# Reshaping a nanobody against a DUF982 protein

The nanobody covers a helical, arginine-bearing face and a neighbouring hydrophobic patch on a DUF982 domain-containing protein from Pseudomonadota.

Target sequence: MIEIIWGKPLSFVMSPEGDVQQFSTIEQVKYWLLKRWPIADEARLTALKQVEAAMDCLVPVGVARRAFTAAARSAGFVPEDLVGYTARRAVEQPVGCA

Starting nanobody: QVQLVETGGGLVQPGGSLRLSCTASGFTSSEDWDNWVRQAPGKGLEWLSRINYAGNNIKYADSVKGRFTISRDNAKNTLYLQMNSLQPDDTAVYFCARESLDDTDGGDLEISWGQGTQVTVSS

Structure prediction before any mutation:
Amino acid sequence: MIEIIWGKPLSFVMSPEGDVQQFSTIEQVKYWLLKRWPIADEARLTALKQVEAAMDCLVPVGVARRAFTAAARSAGFVPEDLVGYTARRAVEQPVGCA
Amino acid sequence: QVQLVETGGGLVQPGGSLRLSCTASGFTSSEDWDNWVRQAPGKGLEWLSRINYAGNNIKYADSVKGRFTISRDNAKNTLYLQMNSLQPDDTAVYFCARESLDDTDGGDLEISWGQGTQVTVSS
Repeated sequence: MIEIIWGKPLSFVMSPEGDVQQFSTIEQVKYWLLKRWPIADEARLTALKQVEAAMDCLVPVGVARRAFTAAARSAGFVPEDLVGYTARRAVEQPVGCA
Repeated sequence: QVQLVETGGGLVQPGGSLRLSCTASGFTSSEDWDNWVRQAPGKGLEWLSRINYAGNNIKYADSVKGRFTISRDNAKNTLYLQMNSLQPDDTAVYFCARESLDDTDGGDLEISWGQGTQVTVSS
């Protein structure tokens, strides 16, 4: 599998039921825009175009990341950091005494 | 980067209303989206509402839909939350949070948080 790491992962709450999805690679993002996206609008189409352009090295990854974020916003998705973040960031301790 | 300050919290009786404000200082982009989030005592964060810069894309959590109204005044760099029909379980620290979308080649989404304002609903 050839995956392009596209920067810091983007995580969104993807459903009213609270399902969280983390997007770590540009190929994962393309798959979701093509196969798993809940709406069909201009923001989705723009994101697909910019993601494909970035995969072909025609635009910087940041252009694709911004377009994907706009598509996620248009679909109603909320960044994970705004929901339940404390539980995820709970200090994992150090388990100095294993 | 941006600093956010919430005001308007306080003590209110059940059924009462409060209006929270969040004033931003520093740069604001038309790609920024603003949110209200609360944290009840001993609980995790609960997202409440979101609004885009233009004010034409708004979403609410089901727990507050119909009772809370988000709005913004871009001339004052201020975000508002009108809270009506408050009940004891609305007691929490309320935060505004800004989703800043980096306009460089990195394309990072960063969250800026205010310090929070306490809302207490008690008879």

The binder's CDR3 loop lies along target Arg65, Arg66 and Arg73, while its framework surrounds target Leu82. Numbering is sequential along each chain and follows no antibody scheme. Every structure and binding outcome here is computed, not measured.

Each round mutates the binder, starting from the best design so far. Mutations carry forward only where stated.

## Round 1: glutamine in place of Glu99

In CDR3, Glu99 forms a salt bridge and a backbone hydrogen bond with target Arg73 and rests against Pro79 and Leu82. What does neutralizing it do?

Prediction: The mutation is expected to hurt greatly, leaving no reliable binding arrangement. Glutamine probably gives up the salt bridge without offering anything in return.

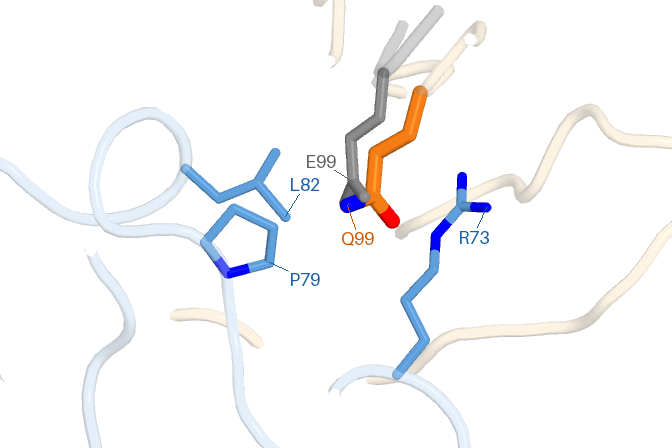
Glutamine (orange) in place of Glu99 (gray), with target Arg73, Pro79 and Leu82 (blue). These views use one predicted model apiece and draw its polar contacts as dashes; some don't hold up in repeat predictions, and the text doesn't count them.

## Round 2: arginine in place of Glu110

CDR3's Glu110 has no lasting target contact. Does reversing its charge matter?

Prediction: Affinity is expected to stay level. Arginine also finds no steady partner, which may explain the tolerance, although binder Glu31 gains a salt bridge to target Arg66.

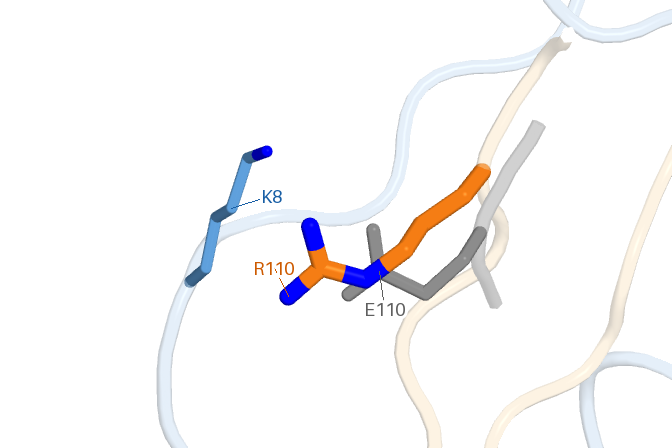
Arginine in place of Glu110, with target Lys8.

## Round 3: phenylalanine in place of Ile111

Ile111 in CDR3 lies against target Asp81 and Leu82. How does an aromatic ring fare?

Prediction: Little change is expected. The ring also reaches target Pro79, while binder Glu99 trades packing on target Leu82 for Arg73, perhaps an even exchange overall.

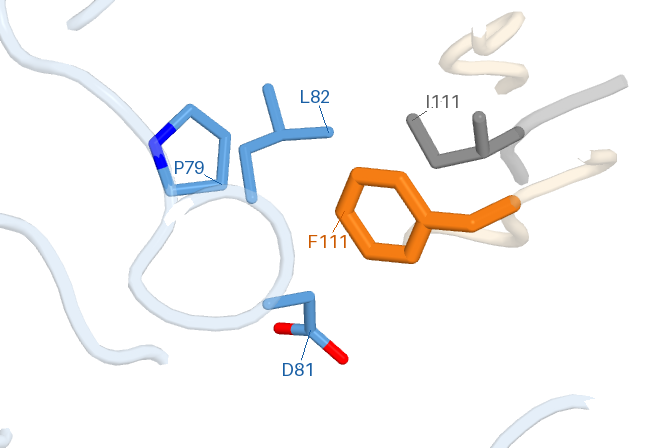
Phenylalanine in place of Ile111, with target Pro79, Asp81 and Leu82.

## Round 4: tyrosine in place of Trp33, valine of Glu99, glutamine of Leu101 and Asp103

CDR1's Trp33 and CDR3's Glu99 hold target Arg73, Leu101 covers target Arg66 and Thr69, and Asp103 grazes Arg66. What if all four change?

Prediction: The set is expected to reduce affinity sharply. No dependable complex emerges. Losing the Glu99 salt bridge may contribute, as in round 1.

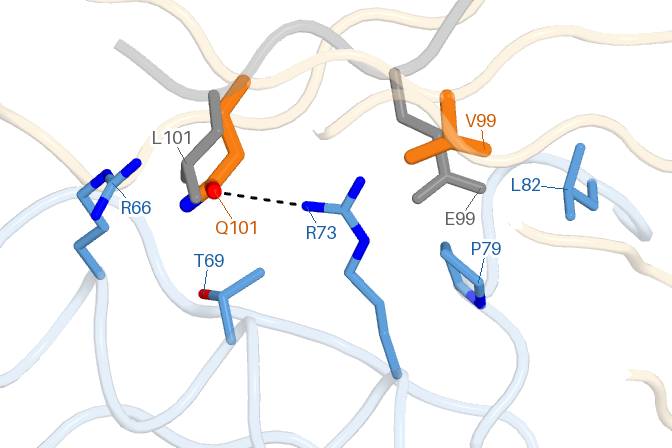
Valine in place of Glu99 and glutamine in place of Leu101, with target Arg66, Thr69 and Arg73.

## Round 5: aspartate in place of Glu31, serine of Thr104, glutamate of Asp108, tryptophan of Leu109

Glu31 (CDR1) and Thr104 (CDR3) make backbone hydrogen bonds to target Arg73 and Arg66, respectively. Asp108 pairs with target Arg65, and Leu109 meets target Phe12, Thr69 and Pro79. What do these swaps bring?

Prediction: Expected affinity is about the same. Both hydrogen bonds go, but glutamate keeps the salt bridge, tryptophan covers target Thr69 and Arg73, and binder Asn57 bonds to target Ser74. Gains may offset losses.

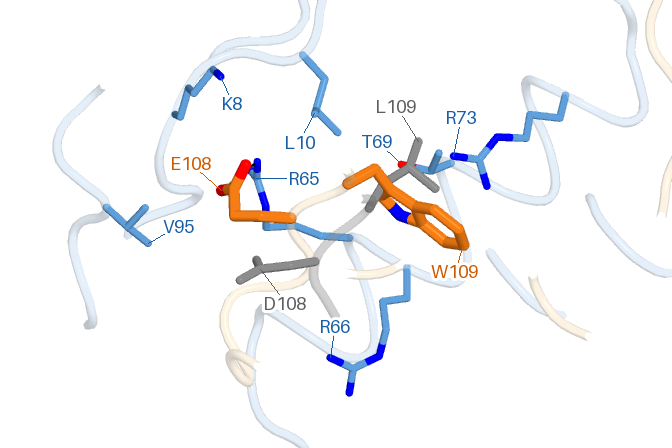
Tryptophan in place of Leu109 and glutamate in place of Asp108, with target Arg65, Thr69 and Arg73.

## Round 6: leucine in place of Asp102

CDR3's Asp102 only brushes target Arg66. What if it becomes hydrophobic?

Prediction: This is expected neither to help nor to hurt. Leucine makes a backbone hydrogen bond to Arg66, and the side chain itself seems to matter little.

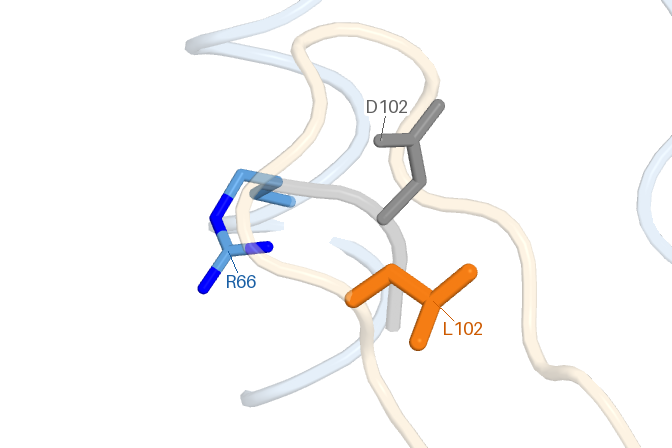
Leucine in place of Asp102, with target Arg66.

## Round 7: asparagine in place of Ala97

At the base of CDR3, Ala97 just reaches target Leu82. How does a larger, polar residue do?

Prediction: Asparagine is expected to hurt. The binder's placement becomes uncertain, possibly because the amide crowds the loop's base.

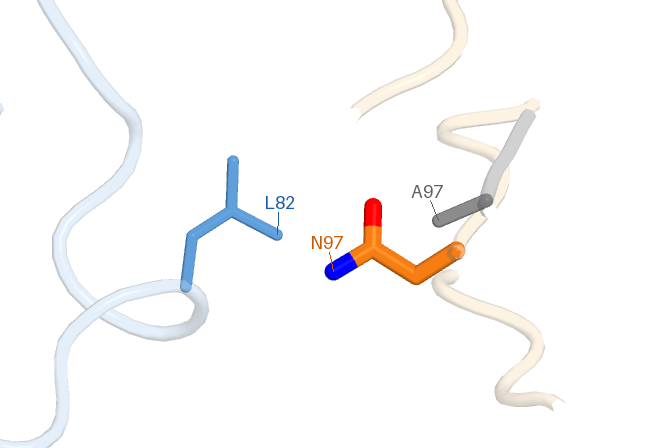
Asparagine in place of Ala97, with target Leu82.

## Round 8: valine in place of Trp33, glycine of Arg50, proline of Leu101, leucine of Asp105

Trp33 leans on target Arg73, and CDR2's Arg50 hydrogen-bonds to the target backbone at Arg73 and Phe77. Leu101 covers target Arg66 and Thr69, while Asp105 skims target Gly62 and Arg66. What follows from replacing them together?

Prediction: The combination is expected to enhance affinity and becomes the best design so far. Valine still meets Arg73, proline meets Arg66, leucine skims Gly62, and glycine has no steady partner. Binder Glu31 gains a salt bridge to target Arg66, and binder Asn57 and Lys59 hydrogen-bond to target Ser74. Removing a positive charge near Arg73 may help, but no single mutation can be credited.

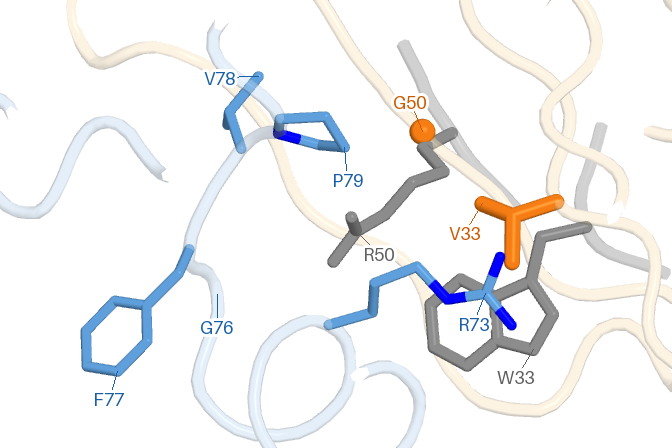
Glycine in place of Arg50 and valine in place of Trp33, with target Arg73 and Phe77.

## Round 9: tryptophan in place of Glu31 and Gly106, tyrosine of Gly107, histidine of Ile111

Glu31 pairs with target Arg66, Gly106 makes a backbone hydrogen bond to target Arg65, Gly107 grazes both, and Ile111 touches target Leu82. What do rings do here?

Prediction: They are expected to hurt badly, and no credible docking results. Bulk at the glycines may distort CDR3.

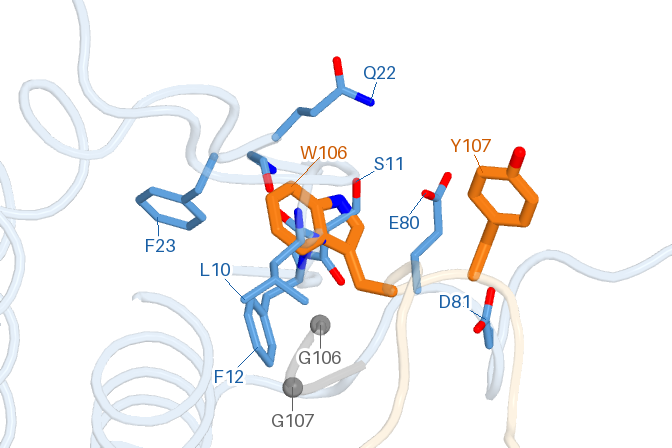
Tryptophan in place of Gly106 and tyrosine in place of Gly107, overlaid on the earlier pose, with target Leu10, Phe12 and Phe23.

## Round 10: phenylalanine in place of Val33, leucine of Pro101, glutamate of Leu105, aspartate of Gly106

Val33 contacts target Arg73, Pro101 meets target Arg66, Leu105 skims target Gly62, and Gly106 bonds to target Arg65. How does this mix compare?

Prediction: No real change in affinity is expected. Those arginine contacts persist, leucine adds target Thr69, and backbone hydrogen bonds form to Gly62 and Arg66. Binder Asn57 loses its bond to target Ser74. Extra contacts alone evidently need not improve a design.

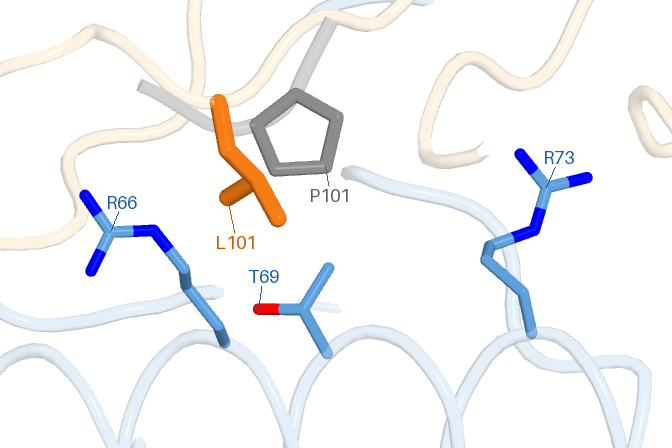
Leucine in place of Pro101, with target Arg66, Thr69 and Arg73.

## Round 11: aspartate in place of Gly107

CDR3's Gly107 lightly touches target Gly62, Arg65 and Arg66. What does an acid do beside these arginines?

Prediction: It is expected to reduce affinity, despite settling against Gly62 and Arg66. The loop may need a backbone shape that glycine adopts most easily.

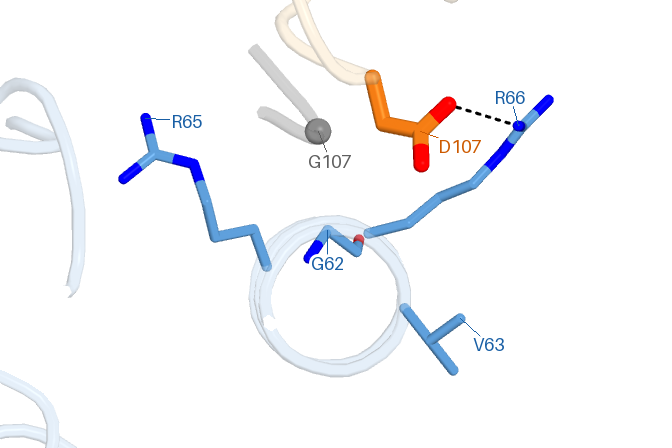
Aspartate in place of Gly107, with target Gly62, Arg65 and Arg66.

## Round 12: tryptophan in place of Glu99

Glu99 still pairs with target Arg73 and contacts Pro79 and Leu82. What happens with a large aromatic residue?

Prediction: Tryptophan is expected to help and is carried forward. The binder shifts, and the ring lies against target Phe12, Ala72, Arg73 and Pro79. Binder Glu31 switches its salt bridge from target Arg66 to Arg73. Broad packing plausibly repays the lost charge, as glutamine could not.

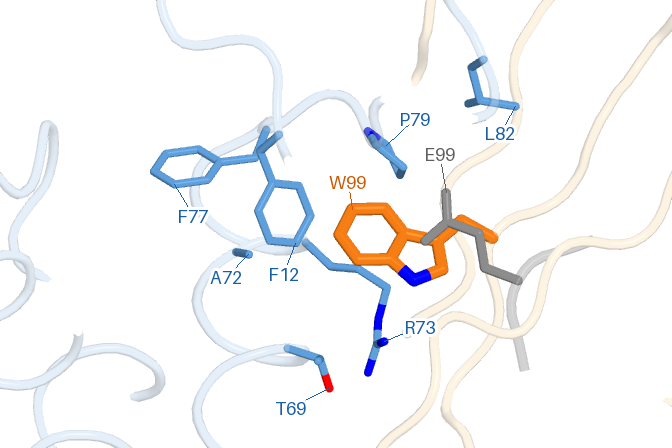
Tryptophan in place of Glu99, with target Phe12, Ala72, Arg73 and Pro79.

## Round 13: isoleucine in place of Asn57, glutamate of Leu105, threonine of Gly107, aspartate of Leu109

CDR2's Asn57 bonds to the backbone of target Ser74, Leu105 and Gly107 make glancing contacts around target Arg66, and Leu109 covers target Leu10, Phe12 and Thr69. Where does this set lead?

Prediction: Affinity is expected to fall steeply. The binder moves, losing hydrogen bonds to target Arg65, Arg66 and Ser74. Aspartate pairs with target Arg73 but abandons Leu10 and Phe12. Lost hydrophobic packing and the replaced glycine are both plausible causes.

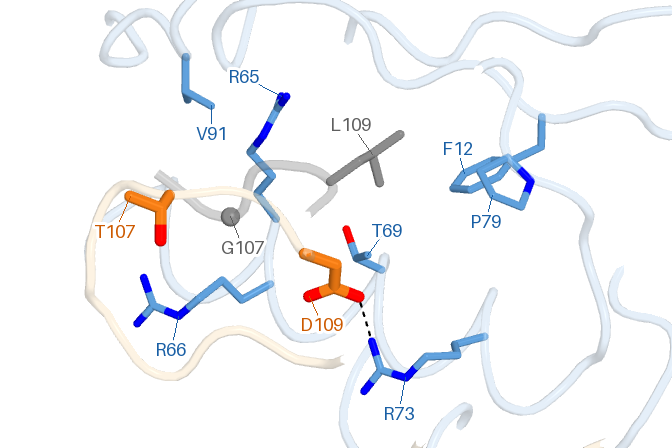
Aspartate in place of Leu109 and threonine in place of Gly107, with target Phe12, Thr69 and Arg73.

## Round 14: threonine in place of Lys59, leucine of Thr104, glycine of Leu105, phenylalanine of Leu109

CDR2's Lys59 rests on target Gly76, Thr104 bonds to target Arg66, Leu105 grazes that arginine, and Leu109 sits on target Leu10, Phe12 and Thr69. What is the joint effect?

Prediction: These mutations are expected to hurt severely. Without a trustworthy complex, contacts cannot show why.

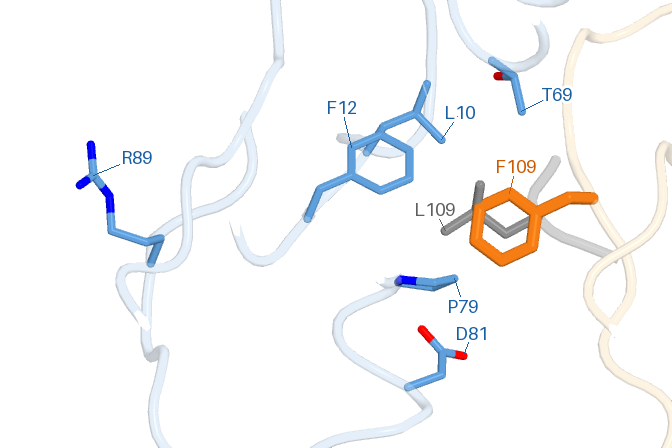
Phenylalanine in place of Leu109, with target Leu10, Phe12 and Thr69.

## Round 15: glutamate in place of Trp99, leucine of Pro101, glycine of Thr104, aspartate of Gly106

Trp99 spans target Phe12, Ala72, Arg73 and Pro79, and Pro101 also meets Arg73. Thr104 and Gly106 bond to target Arg66 and Arg65, respectively. How does this CDR3 fare?

Prediction: The changes are expected to reduce affinity. The binder shifts and glutamate regains its Arg73 salt bridge, but binder Glu31 and Val33 release that arginine, and position 104 loses its bond. Losing tryptophan's packing probably contributes, given round 12.

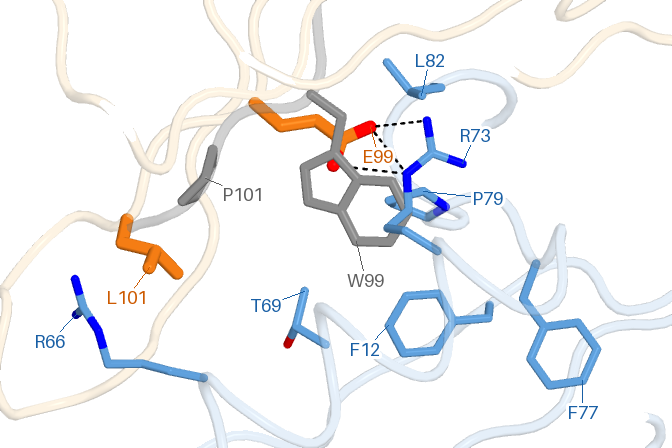
Glutamate in place of Trp99 and leucine in place of Pro101, with target Phe12, Arg66 and Arg73.

## Round 16: alanine in place of Gly107

Gly107 now skirts target Leu10, Arg65, Arg66 and Thr69. Does one methyl group register?

Prediction: It is expected to hurt greatly. Alanine only brushes Arg65, and the contacts do not explain the drop. A backbone preference for glycine would fit this and round 11.

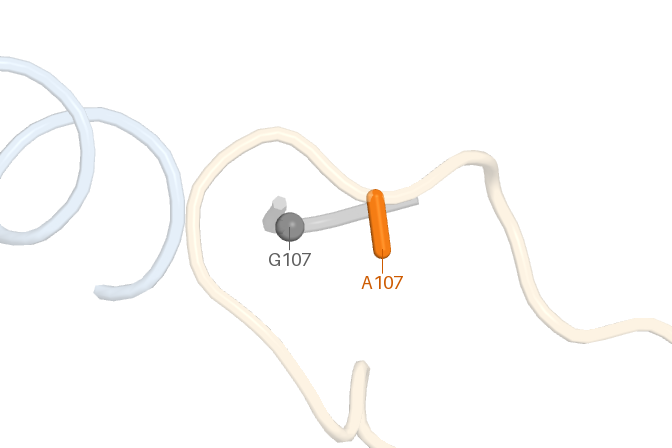
Alanine in place of Gly107, with the old binder overlaid on the new pose and no target residue near enough to draw.

## Round 17: aspartate in place of Pro101

CDR3's Pro101 rests against target Arg73. What does a negative charge do there?

Prediction: A large loss of affinity is expected. Aspartate keeps that contact and forms a salt bridge with target Arg66, but binder Thr104 loses its bond to Arg66. The charge may disturb how the loop sits.

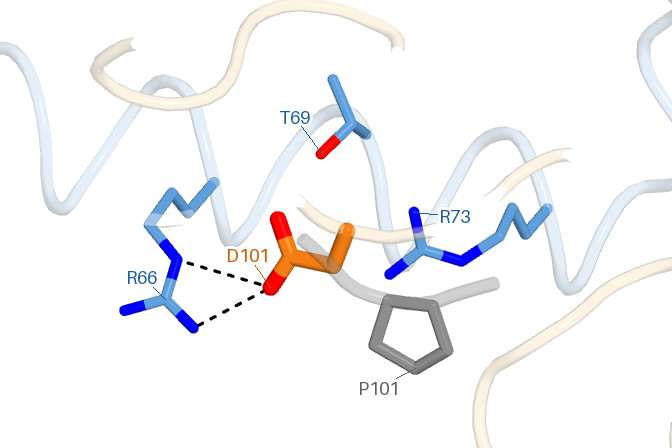
Aspartate in place of Pro101, with target Arg66, Thr69 and Arg73.

## The resulting design

Best design overall: QVQLVETGGGLVQPGGSLRLSCTASGFTSSEDVDNWVRQAPGKGLEWLSGINYAGNNIKYADSVKGRFTISRDNAKNTLYLQMNSLQPDDTAVYFCARWSPDDTLGGDLEISWGQGTQVTVSS

It carries Val33, Gly50, Pro101 and Leu105 from round 8 and Trp99 from round 12. It is predicted to bind far better than the starting nanobody, with moderate confidence in the interface.

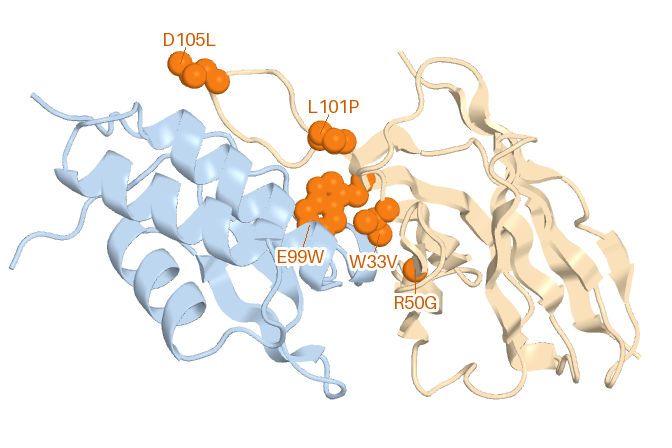
The final complex, with the target pale blue, the binder pale orange and the changed side chains as orange spheres.

## What does this target want from a binder?

The predictions favor surrounding target Arg73 with tryptophan at binder position 99, an acid at 31, and nonpolar side chains at 33 and 101. They favor Val33, Gly50, Pro101 and Leu105 as a group. The best model also keeps binder Leu109 against target Leu10 and Phe12, an acid at 108 for target Arg65, and backbone bonds at 104 and 106. Hydrophobic binder residues Val37, Trp47, Ile111 and Trp113 enclose target Leu82.

Binder positions 102, 110 and 111 tolerate the single swaps tried. The predictions disfavor replacing Gly107, or introducing asparagine at 97, glutamine at 99 or aspartate at 101. Even on this arginine-rich surface, an added acid or salt bridge does not guarantee better predicted binding.